# A helical minibinder against a Bradyrhizobium response regulator

A methionine lay at the heart of this site, its flexible, greasy side chain on a helix with acidic residues nearby. It belonged to our target, a response regulator from Bradyrhizobium, which faced a 76-residue minibinder. Every structure and outcome here came from computational prediction, not from an experiment.

Target sequence: MTLSIFLVEDEAVIRMMIADMVESLGHQIAAEAGDIDPALELARSAAFDFAIIDMNLHGLMSFPIADAIAARHIPFIFASGYDSARAADRHQKVLVLQKPFTIDRLQSAIHEAVQAQRN

Starting binder: ESKKEIIKEFFAEDDELYEKASKDPELRPVLDEIVDLLIILKKSKKPKYLDRKEYREAYYKIWMLLDLFKELAAKQ

Predicted structure:
Amino acid sequence: MTLSIFLVEDEAVIRMMIADMVESLGHQIAAEAGDIDPALELARSAAFDFAIIDMNLHGLMSFPIADAIAARHIPFIFASGYDSARAADRHQKVLVLQKPFTIDRLQSAIHEAVQAQRN
Amino acid sequence: ESKKEIIKEFFAEDDELYEKASKDPELRPVLDEIVDLLIILKKSKKPKYLDRKEYREAYYKIWMLLDLFKELAAKQ
């Protein structure tokens, strides 16, 4: 099934590479953001079926973005660097995909997150 | 020439960091390798599947080099 994916990642090279992986998996990028404020605006208003949210954006936690997406009942995953801060208690059940990740790991994480939301 | 285009596209917001890195004997080789790989990827057709070995290895290597670059730059 083709998903329309919102991608939040502050590093331009990494954002391009994740978007290419998403497209290679047969999904589409609905929107992209590299900073908290544009990401919040899109999280509240843009049309998408799934989201991949970097946990740390320019040194700030992305939990407000995740809150906005969760309030819309849209499934999502976090992407996280090696020594990332812990997910907030309200997001403890959200799957965290450790960077760097392979396209196979991304595929599995998307599948698991979609399945968990529907059950 | 292609190098300058890649730097402008992906590193424009940190011109000062790029200039310092280009003169640093630890950072310069890492930056050069990242740019070389990006040149190759940009000139290729967009792959339909990143499970092809050559693209998977190039993307993973760029990712690891970016992490190394930031780690080395932060130690200054």
């Amino acid at each position: 099934m083709t998903l329309s994916i919102f991608l939040v990642e502050d590093e331009a090279v990494i954002r391009m590479m994740i978007a290419d992986m998403v497209e290679s998996l047969g999904h589409q990028i609905a929107a992209e953001a590299g900073d908290i404020d544009p990401a919040l605006e899109l999280a509240r208003s843009a049309a998408f079926d799934f989201a991949i949210i970097d946990m740390n954006l320019h040194g700030l936690m992305s939990f407000p973005i995740a809150d906005a997406i969760a309030a819309r009942h849209i499934p999502f995953i976090f992407a996280s660097g090696y020594d990332s801060a812990r997910a907030a208690d309200r997001h403890q059940k959200v799957l965290v995909l450790q960077k760097p990740f392979t396209i196979d790991r991304l595929q599995s994480a998307i599948h698991e997150a979609v399945q968990a939301q529907r059950n | 020439e292609s190098k300058k285009e890649i730097i402008k596209e992906f590193f424009a917001e940190d011109d000062e960091l790029y200039e310092k890195a280009s003169k640093d004997p630890e950072l310069r080789p890492v930056l050069d390798e990242i740019v070389d790989l990006l040149i190759i990827l940009k000139k290729s057709k967009k792959p339909k599947y990143l499970d092809r070995k050559e693209y998977r290895e190039a993307y993973y290597k760029i990712w690891m080099l970016l992490d190394l670059f930031k780690e080395l730059a932060a130690k200054q």

That methionine was M17. Each variant was compared with the baseline, the best design up to that point. Mutated positions always belong to the binder, and the residues they touch to the target.

## The nonpolar face

The first variant combined L to N at position 38, K to V at 48 and D to E at 51. L38 had rested on V13, K48 had grazed S24, and D51 had no steady partner. It ranked lower, and no reliable pose emerged. A polar amide may have suited the valine poorly, though the mutations could not be separated.

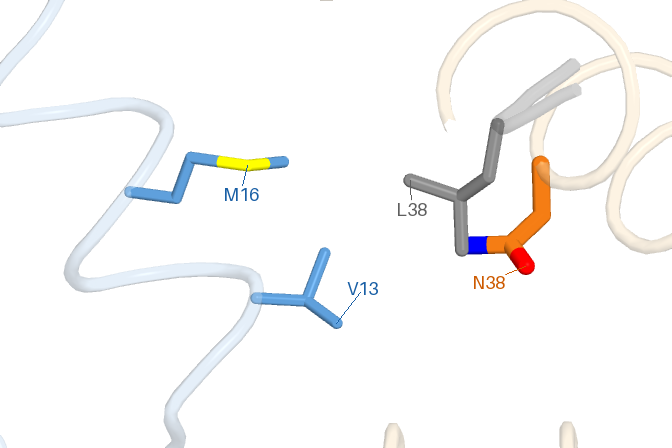
L to N at position 38 near target V13 and M16, with the old side chain gray, the new one orange and target residues blue. Throughout, dashed lines are the polar contacts of just the one model drawn; some don't hold up in repeat predictions, and the text doesn't count them.

Next came K to T at position 46 and W to Y at 63. K46 had formed a salt bridge with E23, while W63 had lain against I14, M17, I18, M21, K99, P100 and F101. The pair was computed to be unfavorable and left the pose uncertain. Tyrosine's smaller ring perhaps covered that broad patch less well, but the lysine's charge was gone too.

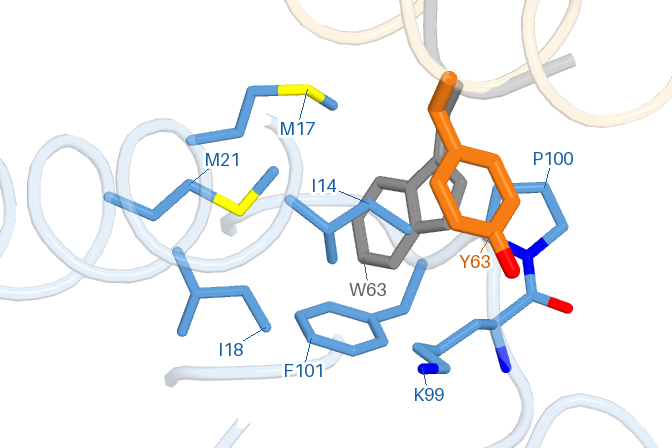
W to Y at position 63 among target I14, M17, M21, P100 and F101.

In helix 1, we had E to R at position 9 and F to L at 10. E9 had lacked a steady contact, and F10 had touched A12, V13 and M16. The modelled interface improved greatly, making this the baseline. R9 lay along M16, and L10 kept A12 and V13. Elsewhere, binder E13 paired with target R15 and binder I34 took over V13 from L38, suggesting that the helices had resettled.

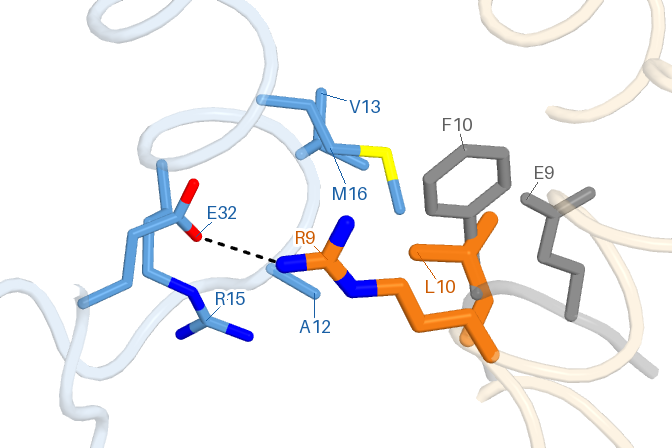
E to R at position 9 and F to L at 10, near target A12, V13, R15, M16 and E32.

That isoleucine on V13 was then mutated alone, I to D at position 34. The variant was a far poorer predicted binder, without a dependable pose. Pressing a carboxylate against valine would cost it water and offer no polar partner, a likely explanation.

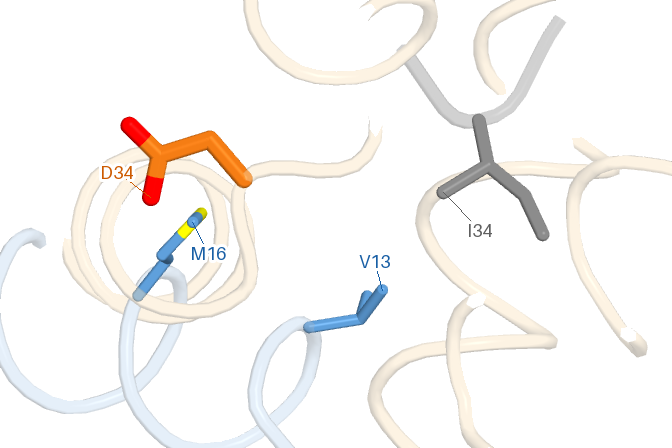
I to D at position 34, laid onto the earlier pose beside target V13 and M16.

L to A at position 10 shortened the side chain touching A12 and V13. The ranking hardly moved, so leucine stayed. Alanine only brushed A12, V13 and M16, while binder L41 gained contact with D20. Apparently position 10 needed little bulk.

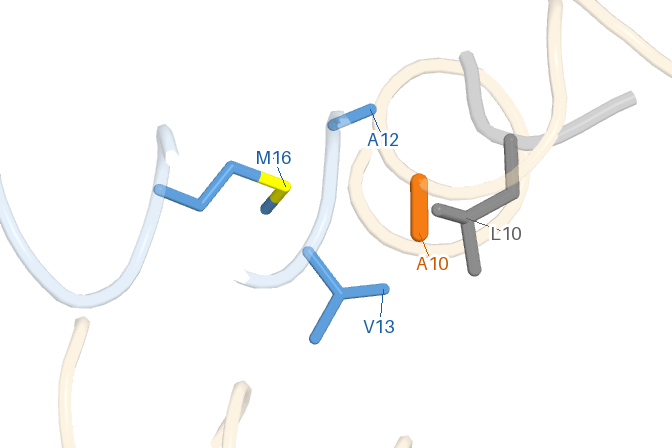
L to A at position 10 facing target A12, V13 and M16.

## The acidic edge and its surroundings

Y to R at position 55 replaced a tyrosine that had skimmed D20 and S24. This was computed to be favorable and became the baseline. R55 formed a salt bridge with D20, and binder R52 settled against I103. A long, positive side chain probably complemented the aspartate better than a loosely placed ring.

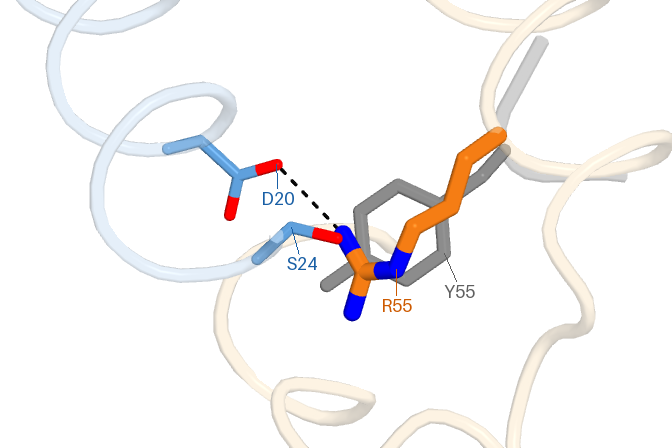
Y to R at position 55 beside target D20 and S24.

K to G at position 48 altered a loop residue that by now had no steady contact. The variant ranked level with the baseline and was not kept. Glycine had no partner either. Binder R55 gained a hydrogen bond to S24, while R52 left I103 and L66 left V13, changes that may have cancelled.

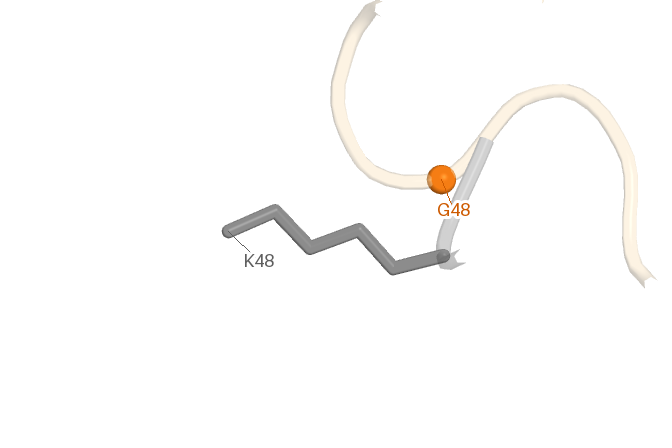
K to G at position 48, with the old binder laid onto the new pose and no target residue close enough to draw.

I to V at position 6 trimmed another residue without a regular partner. The modelled interface was essentially unchanged, and isoleucine remained. V6 just reached M16, presumably too lightly to matter.

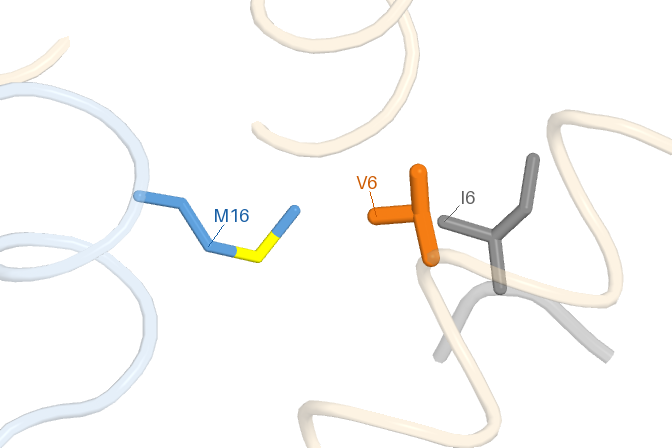
I to V at position 6 near target M16.

The next variant joined K to R at position 45 with Y to K at 60. K45 had paired with E23, and Y60 no longer touched the target steadily. Together they were computed to be neutral and were set aside. R45 bridged both D20 and E23, and K60 found no partner, while binder R52 lost I103 and Q107. An extra salt bridge did not guarantee a higher rank.

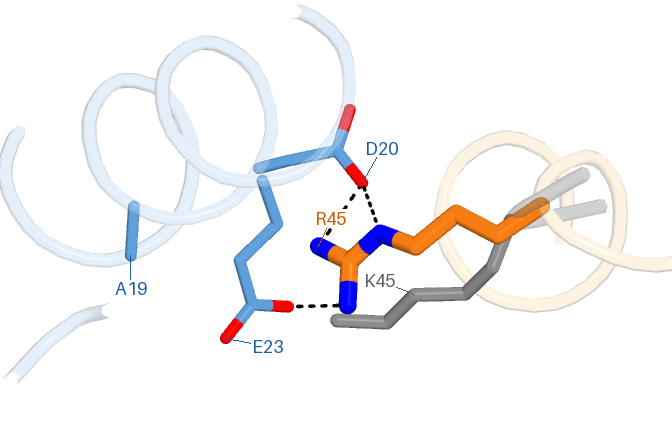
K to R at position 45 near target A19, D20 and E23.

Then came I to S at position 39, K to E at 46 and K to S at 75, none in steady contact with the target. The result was a better predicted binder, and all three were carried forward. The new residues made no steady contacts either, although binder R9 now paired with E32 and approached the like-charged R15. Local contacts did not explain the gain.

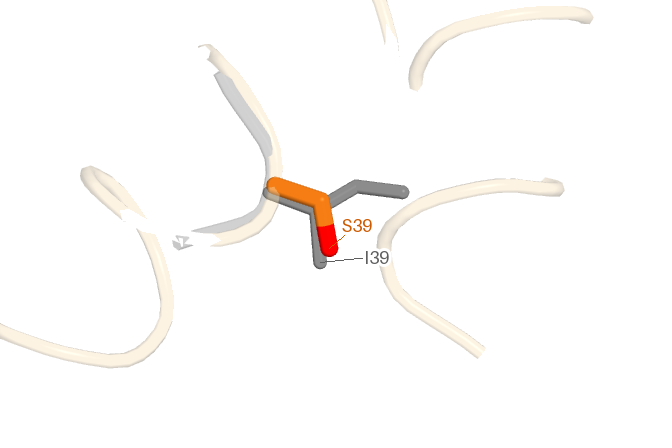
I to S at position 39, with no target residue close enough to draw.

## Around D20 and along the target helix

L to I at position 41 accompanied Y to F at 59. L41 had leaned on D20. Y59 had packed against M17, D20, M21 and I103 and hydrogen-bonded to D20. The variant ranked far lower, with no trustworthy pose. Either the missing hydroxyl or isoleucine's branching near the backbone could have disturbed the fit.

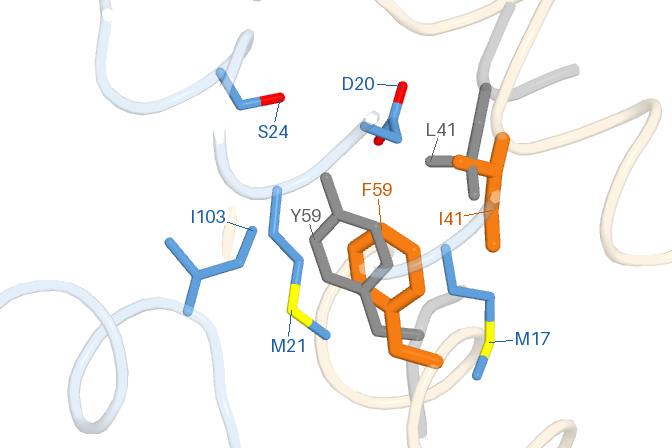
L to I at position 41 and Y to F at 59, near target M17, D20, M21 and I103.

Another variant paired L to V at position 10 with R to M at 55. L10 now rested on M16, while R55 bridged to D20 and touched S24. The modelled interface deteriorated sharply, and its pose was unresolved. Since alanine had been tolerated at position 10, the lost charge seemed the likelier cause, although valine is also a weaker helix former.

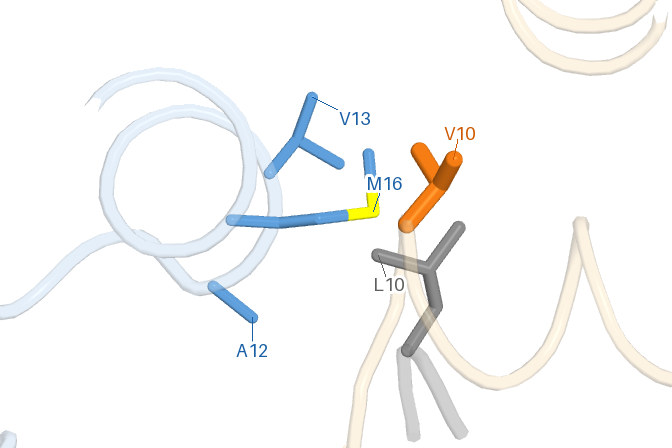
L to V at position 10 near target A12, V13 and M16.

L to Y at position 41, Y to F at 59 and I to Q at 62 came together. L41 and Y59 had both met D20, and Y59 and I62 had both packed on M17. This was computed to be strongly unfavorable, and no convincing pose appeared. Added bulk, a missing hydroxyl and a polar group beside methionine were all plausible causes.

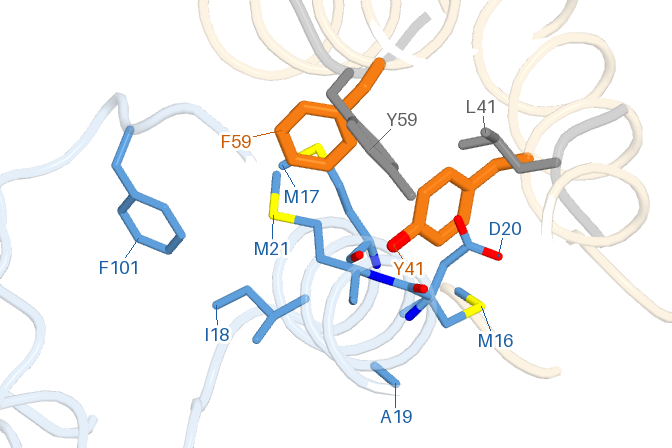
L to Y at position 41 and Y to F at 59, laid onto the earlier pose near target M16, M17, D20 and M21.

Y to F at position 59 was also combined with K to Q at 70. The old residues had supplied a hydrogen bond to D20 and a salt bridge to E11, respectively. Here we got a much poorer predicted binder. F59 retained the ring's packing but lost the hydrogen bond, and Q70 had no steady partner. Packing alone seemed insufficient, though the two polar losses could not be weighed separately.

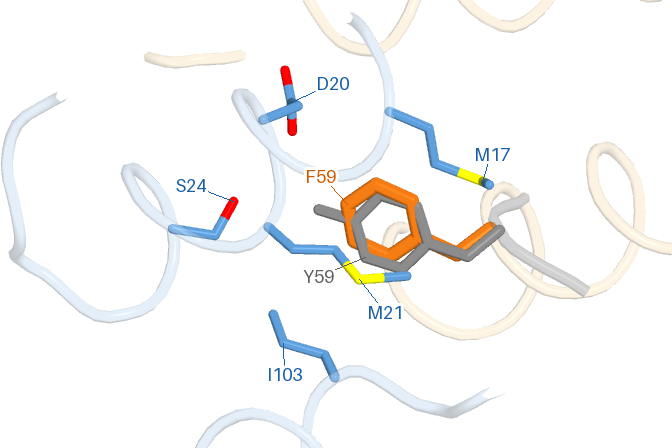
Y to F at position 59 among target M17, D20, M21 and I103.

R to W at position 55 and K to G at 70 replaced the residues bridging to D20 and E11. The design ranked much lower and lacked a credible pose. Neither replacement could pair with an acid, and glycine may also have loosened helix 4.

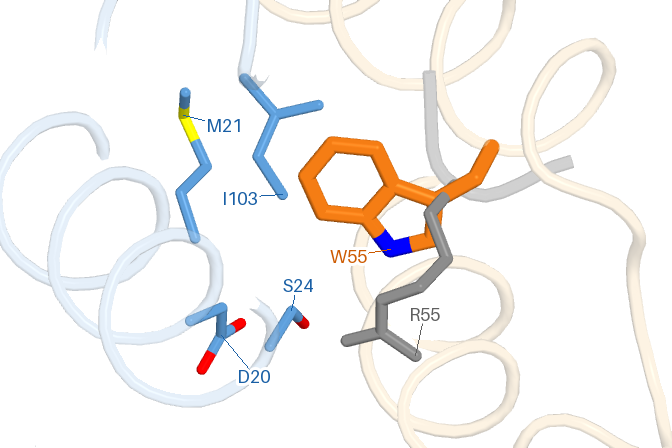
R to W at position 55 near target D20, M21, S24 and I103.

L to F at position 10 restored the original ring in place of the leucine on M16. The modelled interface deteriorated, so leucine stayed. F10 packed on V13 instead. With alanine and leucine both accommodated, the ring was perhaps too bulky for this arrangement.

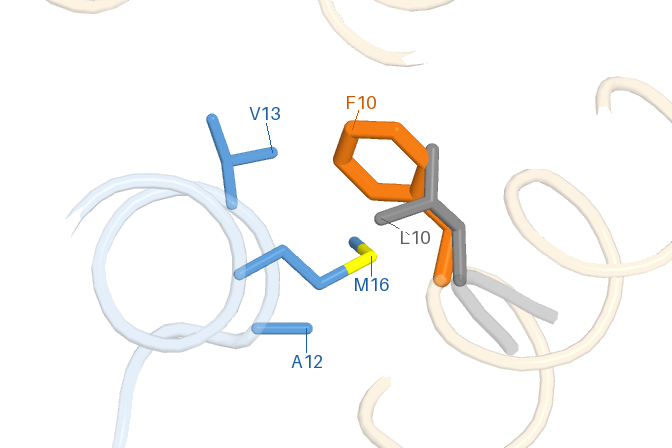
L to F at position 10 near target A12, V13 and M16.

## The whole interface

The best design carried R9, L10, S39, E46, R55 and S75. It ranked far above the start, with a confidently predicted interface.

Final binder: ESKKEIIKRLFAEDDELYEKASKDPELRPVLDEIVDLLSILKKSKEPKYLDRKERREAYYKIWMLLDLFKELAASQ

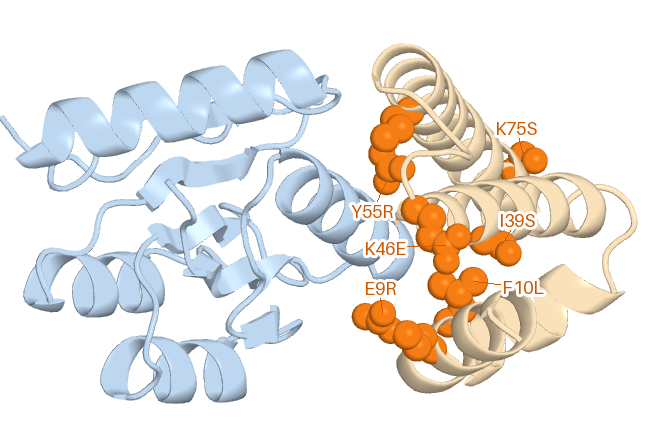
The final complex, with the target pale blue, the binder pale orange and side chains differing from the start as orange spheres.

The predictions favored a nonpolar center with charged partners around it. Binder I34 and L66 covered target V13, while Y59, I62 and W63 surrounded M17. The tryptophan also reached the target's K99 to F101 loop, hydrogen-bonding to the backbone of F101.

At the rim, the predictions favored arginine at binder position 55 opposite D20. Binder K45, R56, K70 and R9 met target E23, D104, E11 and E32, respectively, while binder E13 paired with target R15.

The clearest things to avoid were an acid at position 34 and phenylalanine at 10, where leucine or alanine served. The predictions also argued for keeping W63, the hydroxyl of Y59 and the charge of K70, although these were only ever changed alongside other mutations.